The target was a PH domain-containing protein from Clostridia.

Target sequence: MVSVIVLLYYSSQSTKVTFTDEGLRIHGMYGETIPWESIEKVNLLENPPTITMRTNGSALGSNLKGHFNTVEYGAVKLFINTSKSPYIHLQRSDKDIIINFNNSNETNRVYQEIIKHLTKNK

Starting minibinder sequence: SEEEARRLLRRLIRVARRRFRRFAREVEREFGRPMTELDFFVFPHMLHERYEARGVSDDIREEVFAALEREYQEYQARAAARAAAQ

Predicted starting complex, target first:
Amino acid sequence: MVSVIVLLYYSSQSTKVTFTDEGLRIHGMYGETIPWESIEKVNLLENPPTITMRTNGSALGSNLKGHFNTVEYGAVKLFINTSKSPYIHLQRSDKDIIINFNNSNETNRVYQEIIKHLTKNK
Amino acid sequence: SEEEARRLLRRLIRVARRRFRRFAREVEREFGRPMTELDFFVFPHMLHERYEARGVSDDIREEVFAALEREYQEYQARAAARAAAQ
């Protein structure tokens, strides 16, 4: 009963984001608002990070959300579906964030919108 | 204030831990096995909805979820110990 509700909930969800004047709002359990000025670099990755440990987060099938240790990037905060490519990598002085969506066109669109906000706020 | 935030955090952790233990017992009773990560996964999502409705800050929510993760890890250790003893 509860398990069925969980599966339906997760199977229907893509990460939701909102573009605000302050920054990129990532919604959900581990969500946060990432100030535009805190983002040092943004790029697209072809491959998901290699997970060494889930420190505080959820991993349901291909959906990873929360805090993980990775080979390539160290400790990161993830909002990814590992069955989809590409991935947006946000580098900052705090923990890096890697995010994508269930639709790769959406991932590319969000990537371009982030770039616009970073160049506009100069 | 910081004092108000700290009091809220302590209360939310206490309630979350109590609810986690009740949920774990219900899973064990219903399925005849220890709670798994998939079962546990349900719990933070239910809390998240309540925290969103109450305007709980991201920082407080993250602390509660970290506490639940530790509670789950301790639960797994106890379940493994019981299985080894049997």

All structures and binding effects described here were computed, not measured.

## Variant 1: Phe41Leu + Glu49Ser + Glu62Ile

Binder Phe41, in helix 2, rested against target Ser58 and Leu60, while Glu49 had no steady partner. Glu62, in helix 3, lay against target Tyr30, hydrogen-bonded to His67 and formed a salt bridge with Lys77.

The prediction classified this variant as strongly affinity-reducing, and the starting sequence remained the working design. The binder could not be placed reliably. Losing an aromatic ring or an acidic group may have mattered, but the replacements were not separated.

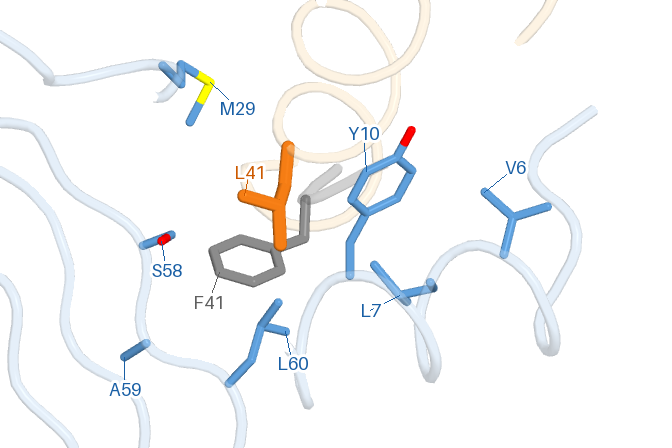
Phe41Leu near target Met29, Ser58 and Leu60, with the old side chain gray, the new one orange and target residues blue. Only one of the repeated predictions is pictured each time, with dashes for its possible hydrogen bonds; the text goes by what most predictions agree on, which may be fewer bonds.

## Variant 2: Glu49Val + Arg61Phe + Glu62Asp

Besides positions 49 and 62, this variant altered binder Arg61 in helix 3. The arginine hydrogen-bonded to the backbone of target Met29 and Gly31, touched Met29 and Tyr30, and lay near the like-charged Arg25.

The predicted hold on the target was much looser, with no dependable binding geometry. A rigid phenyl ring may have fitted poorly where a flexible, charged side chain had been.

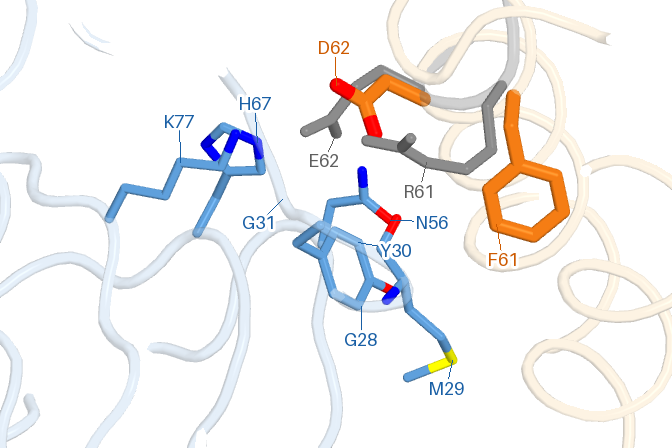
Arg61Phe + Glu62Asp, overlaid on the earlier pose, near target Met29, Tyr30, His67 and Lys77.

## Variant 3: Asp58Glu + Ala66Glu

In helix 3, binder Asp58 formed a salt bridge with target Arg25 and touched Glu32. Ala66 only grazed target Asn56.

The computed affinity moved downward, and the binder's position became uncertain. Glutamate preserved the charge at 58, so its extra length, or the added bulk and charge at 66, may have been responsible.

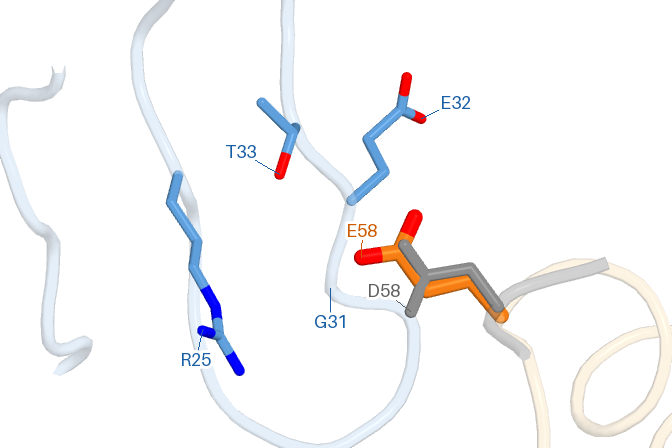
Asp58Glu near target Arg25 and Glu32.

## Variant 4: Phe23Glu + Pro44Gly + Asp58Leu

Binder Phe23, in helix 1, contacted target Val2, and Pro44, in helix 2, contacted Met29. Asp58 was paired with target Arg25.

This variant was predicted to hold the target far more loosely than the working design did. No convincing complex emerged. Leucine could not form the salt bridge, and glutamate and glycine offered less nonpolar surface, so several explanations were possible.

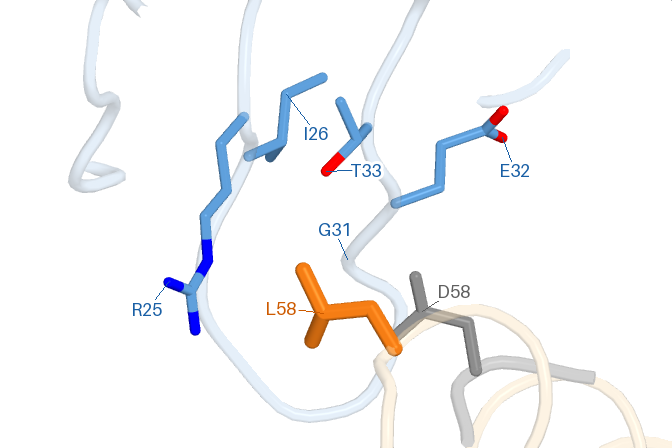
Asp58Leu near target Arg25, Glu32 and Thr33.

## Variant 5: Asp58Asn + Glu62Met

Binder Asp58 and Glu62 supplied the salt bridges to target Arg25 and Lys77, respectively.

The modelled effect was highly unfavorable for binding, and the contacts could not be resolved. Both replacements roughly preserved size while removing charge, which suggested that at least one of these acids was needed.

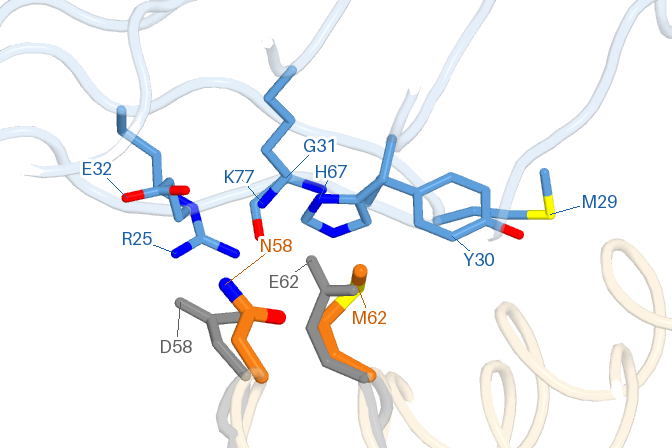
Asp58Asn + Glu62Met, overlaid on the earlier pose, near target Arg25, His67 and Lys77.

## Variant 6: Arg61Leu + Glu62Tyr + Ala66Thr

Binder Arg61 lay along the target loop from Met29 to Gly31, Glu62 reached His67 and Lys77, and Ala66 brushed Asn56.

The variant was expected to bind much more loosely and found no well-defined position. Uncharged residues at 61 and 62 probably suited this polar patch poorly, although threonine could also have contributed.

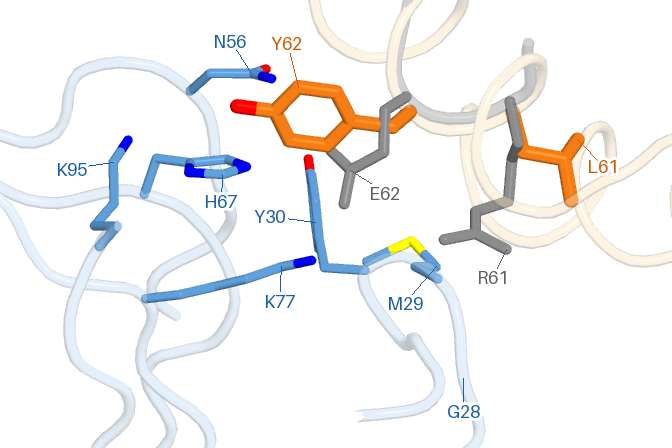
Arg61Leu + Glu62Tyr, overlaid on the earlier pose, near target Tyr30, His67 and Lys77.

## Variant 7: Glu49Leu + Glu62His

Binder Glu49 made no lasting contact, whereas Glu62 engaged target Tyr30, His67 and Lys77.

The predicted classification was strongly affinity-reducing, with the complex left undefined. Position 62 was the likelier cause, since histidine can form hydrogen bonds but offers no negative charge to a lysine.

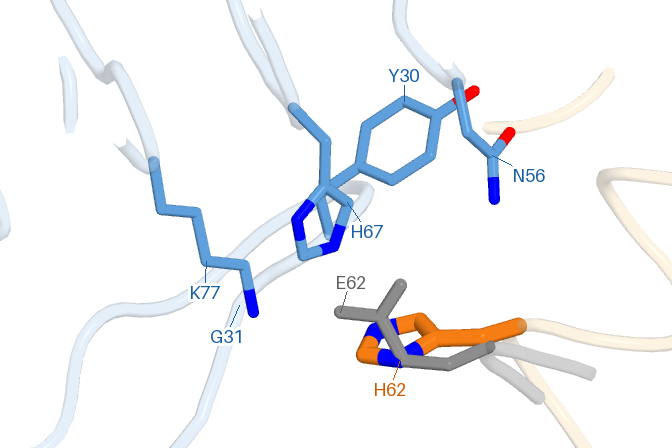
Glu62His near target Tyr30, His67 and Lys77.

## Variant 8: Val42Leu + Phe65Gln

Binder Val42, in helix 2, made slight contact with target Val2. Phe65, in helix 3, lay against target Met29 and Tyr30.

The computed hold was looser, and no reliable arrangement was found. Polar glutamine may have covered the methionine and tyrosine less well than phenylalanine, or leucine may have crowded position 42.

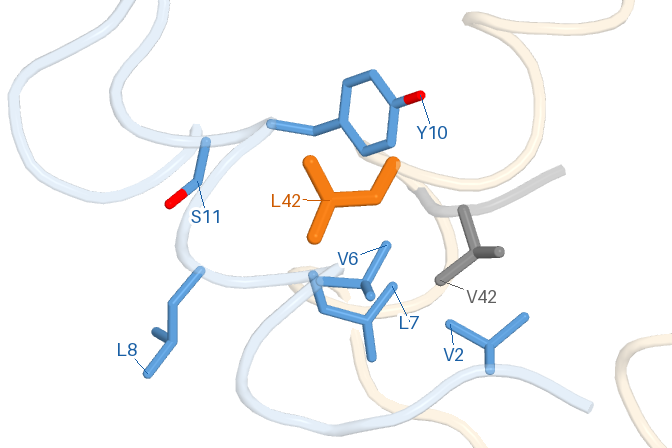
Val42Leu near target Val2, Leu7 and Tyr10.

## Variant 9: Glu62Asp

Binder Glu62, the partner of target Tyr30, His67 and Lys77, was shortened by one methylene group.

The predicted affinity moved upward, and this variant became the working design. Asp62 kept the bonds to His67 and Lys77, left Tyr30 and gained a backbone hydrogen bond to target Asn56. Elsewhere, binder Leu38 met target Val4, His45 met Leu7, and Arg61 bonded to the Tyr30 backbone, while His48 lost Gly28.

The shorter acid may have let the binder settle differently without giving up its charge pair. The result also pointed to the other replacements as the problem in variant 2.

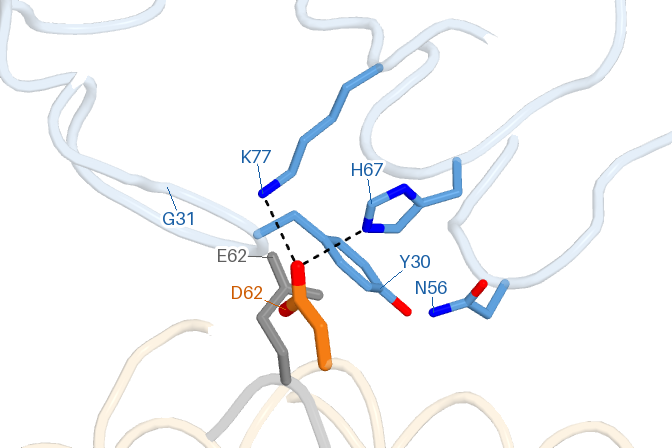
Glu62Asp near target Asn56, His67 and Lys77.

## Variant 10: Leu38Ile

Binder Leu38, in helix 2, rested against target Val4.

The variant was predicted to hold on about as tightly as the working design, which kept its leucine. Ile38 made the same contact, suggesting that side-chain branching mattered little here.

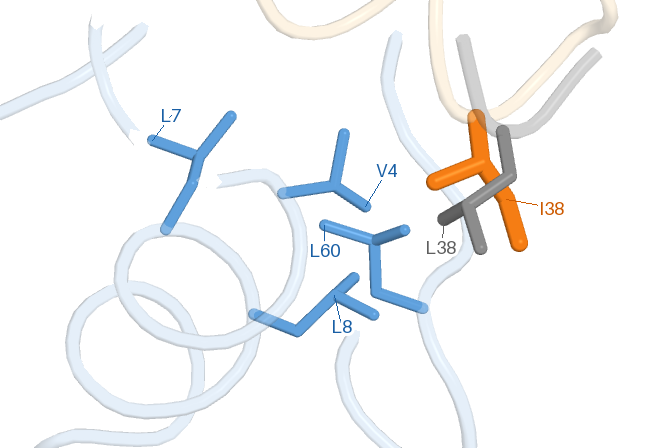
Leu38Ile near target Val4, Leu7 and Leu8.

## Variant 11: Val42Ala + Asp58Ala + Asp62Ala

Binder Val42 now contacted target Val4 and Leu7. Asp58 paired with target Arg25, and Asp62 with His67 and Lys77.

The computed effect was very unfavorable for binding, leaving no trustworthy model of the complex. Alanine removed the salt bridges at 58 and 62 and trimmed a nonpolar side chain, and these losses could not be weighed separately.

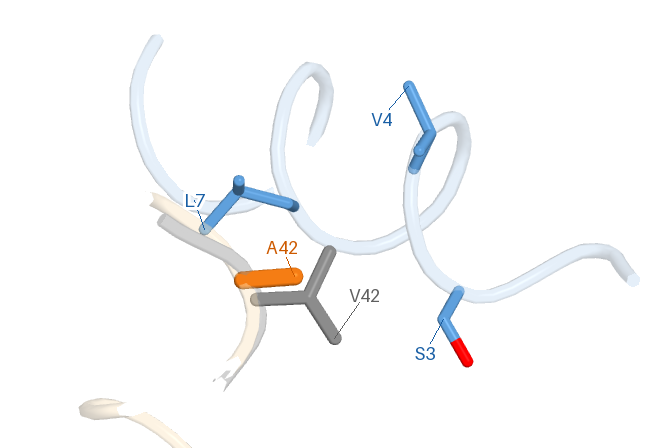
Val42Ala, overlaid on the earlier pose, near target Val4 and Leu7.

## Variant 12: Pro44Lys + Glu69Gln

Binder Pro44 by now only skimmed target Met29. Glu69, in helix 3, formed a salt bridge with target Arg54.

The variant was predicted to bind much more tightly, and both replacements entered the working design. Lys44 lay against target Met29 and hydrogen-bonded to Tyr30, Ser58 and the Gly57 backbone, despite the like charge of nearby Arg54. Gln69 hydrogen-bonded to Arg54 and touched Asn56. Binder Leu38 gained target Leu8, and Phe41 gained Ser11 and Met29 while losing a contact with Arg54.

Lysine probably reached polar groups that proline could not, and removing proline may have steadied the helix. Glutamine's share of the gain remained unknown.

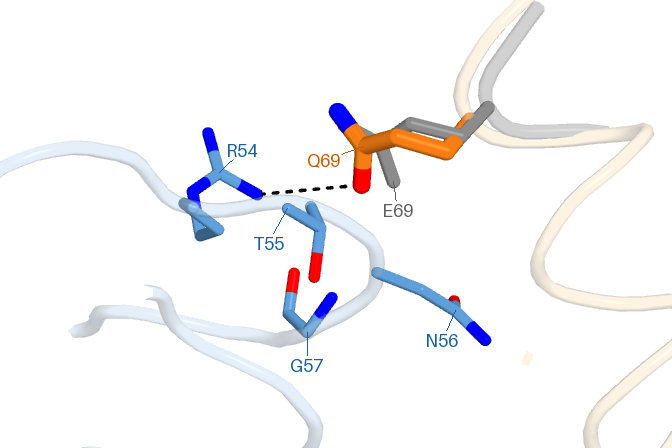
Glu69Gln near target Arg54, Asn56 and Gly57.

## Variant 13: Asp62Glu

Binder Asp62 bonded to target Asn56, His67 and Lys77 and lay near the like-charged Glu32.

Restoring glutamate was classified as affinity-neutral in the prediction, so aspartate stayed. Glu62 kept His67 and Lys77 but lost Asn56, and the closeness to Glu32 disappeared. Binder His48 and Arg61 gained contacts with target Gly28 and Met29, while Lys44 lost Gly57 and His45 lost Leu7. These shifts may have cancelled out, and aspartate's earlier advantage apparently depended on the surrounding sequence.

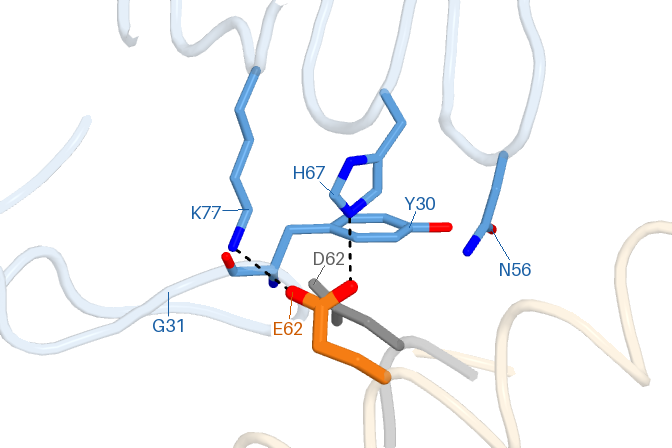
Asp62Glu near target Asn56, His67 and Lys77.

## Variant 14: Asp62Ile

Binder Asp62, with its bonds to target Asn56, His67 and Lys77, was exchanged for a branched hydrocarbon side chain.

The predicted hold was far looser, and the binder had no settled position. This single replacement gave the clearest evidence that position 62 needed an acid, probably to pair with His67 and Lys77.

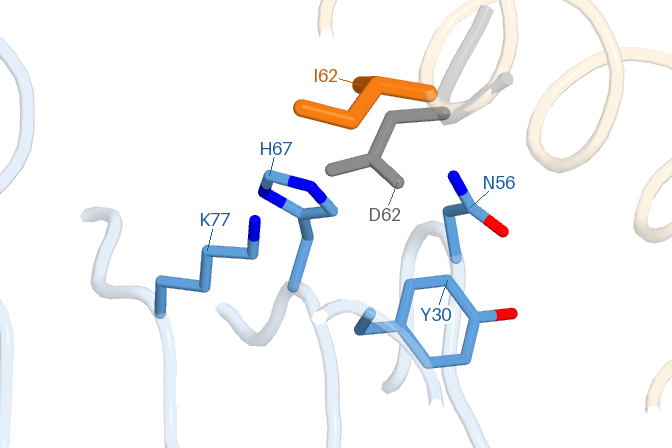
Asp62Ile, overlaid on the earlier pose, near target Tyr30, His67 and Lys77.

## Variant 15: Glu37Pro + Asp58Glu

Binder Glu37, in helix 2, formed a salt bridge with target Arg54, as Asp58 did with Arg25.

The modelled affinity moved sharply downward, and the interface could not be defined. Proline removed a charge and may have distorted the helix. Glutamate at 58 had now appeared in two weaker variants, though never alone.

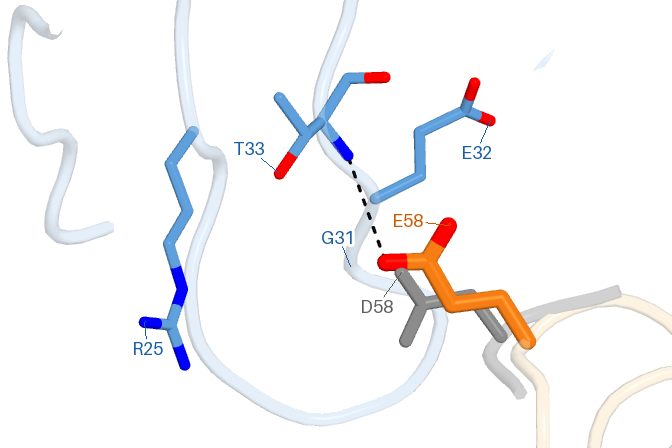
Asp58Glu near target Arg25, Gly31 and Glu32.

## Variant 16: Lys44Asp

Binder Lys44 touched target Met29 and hydrogen-bonded to Tyr30, Ser58 and Gly57, close to Arg54.

The variant was expected to hold on far more loosely than the working design, and no credible pose was obtained. An acid might have seemed a better neighbor for Arg54, but aspartate was probably too short and could not donate lysine's hydrogen bonds.

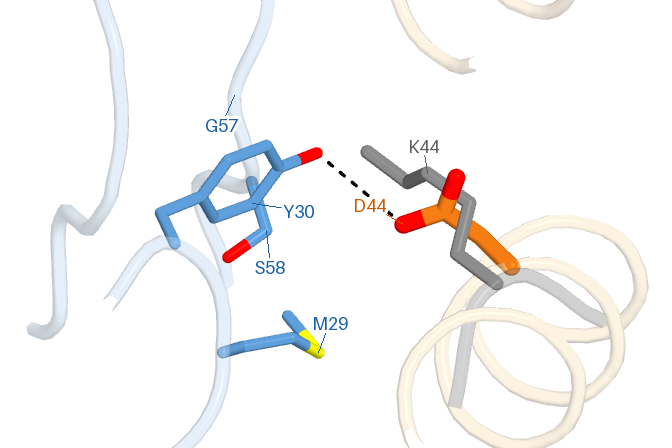
Lys44Asp near target Met29, Tyr30, Gly57 and Ser58.

## Variant 17: Leu38Ala + His48Phe + Arg61Lys

Binder Leu38 contacted target Val4 and Leu8. His48, in helix 2, touched target Met29 and hydrogen-bonded to the Gly28 backbone. Arg61 lay against target Tyr30 and bonded to the backbone of Tyr30 and Gly31, near the positive Arg25 and Lys77.

The predicted effect was favorable for binding, and all three replacements were kept. Ala38 touched target Leu7, and Phe48 covered Gly28 and Met29. Lys61 lost the loop contacts and remained near Arg25, but not Lys77. Binder Phe41 gained target Leu7 and Tyr10, and His45 exchanged Leu7 for Tyr10. Lys44 lost Met29, and Asp58 lost Glu32.

Better nonpolar packing and less repulsion may have outweighed the lost hydrogen bonds, but no one replacement could be credited.

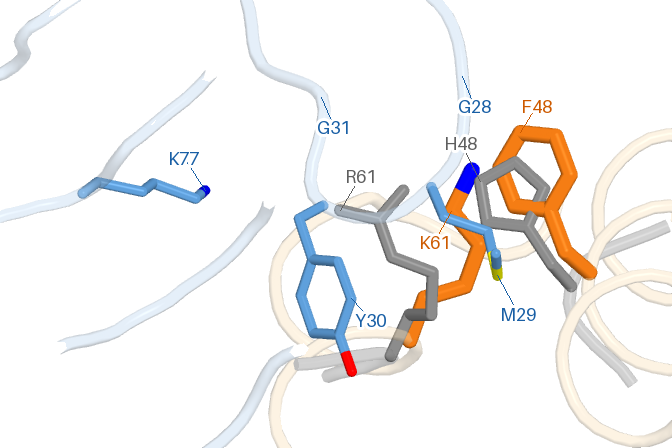
His48Phe + Arg61Lys near target Gly28, Met29, Tyr30 and Lys77.

## What the target favored

The best design was variant 17, which carried Leu38Ala + Pro44Lys + His48Phe + Arg61Lys + Glu62Asp + Glu69Gln. It was predicted to bind far more tightly than the starting design, through a confidently modelled interface.

Final sequence: SEEEARRLLRRLIRVARRRFRRFAREVEREFGRPMTEADFFVFKHMLFERYEARGVSDDIKDEVFAALQREYQEYQARAAARAAAQ

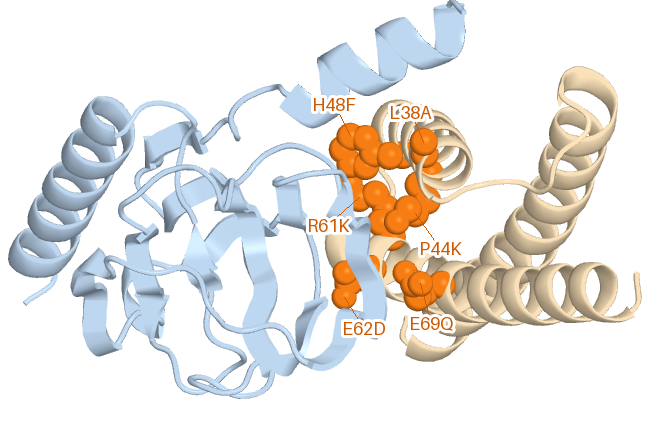
The final complex, with the target pale blue, the binder pale orange and side chains that differ from the start as orange spheres.

The predictions favored a nonpolar core bordered by polar contacts. Binder Phe41, Phe48 and Phe65 gathered around target Met29, with Phe41 also reaching Leu7, Tyr10, Ser58 and Leu60. Ala38 and Val42 met target Leu7, and His45 met Tyr10.

The firmest predicted preferences, supported by single replacements, were an acid at binder position 62, facing target His67, and lysine over aspartate at 44, reaching target Tyr30, Gly57 and Ser58. Evidence from combined replacements also favored keeping binder Asp58 opposite target Arg25, Glu37 opposite Arg54, and a flexible basic residue at 61. Position 38 accepted several aliphatic residues, and 69 accepted neutral glutamine.

The predictions argued most clearly against a hydrophobic residue at 62 or a short acid at 44 and, more tentatively, against altering Asp58 or removing the aromatic rings at 41 and 65.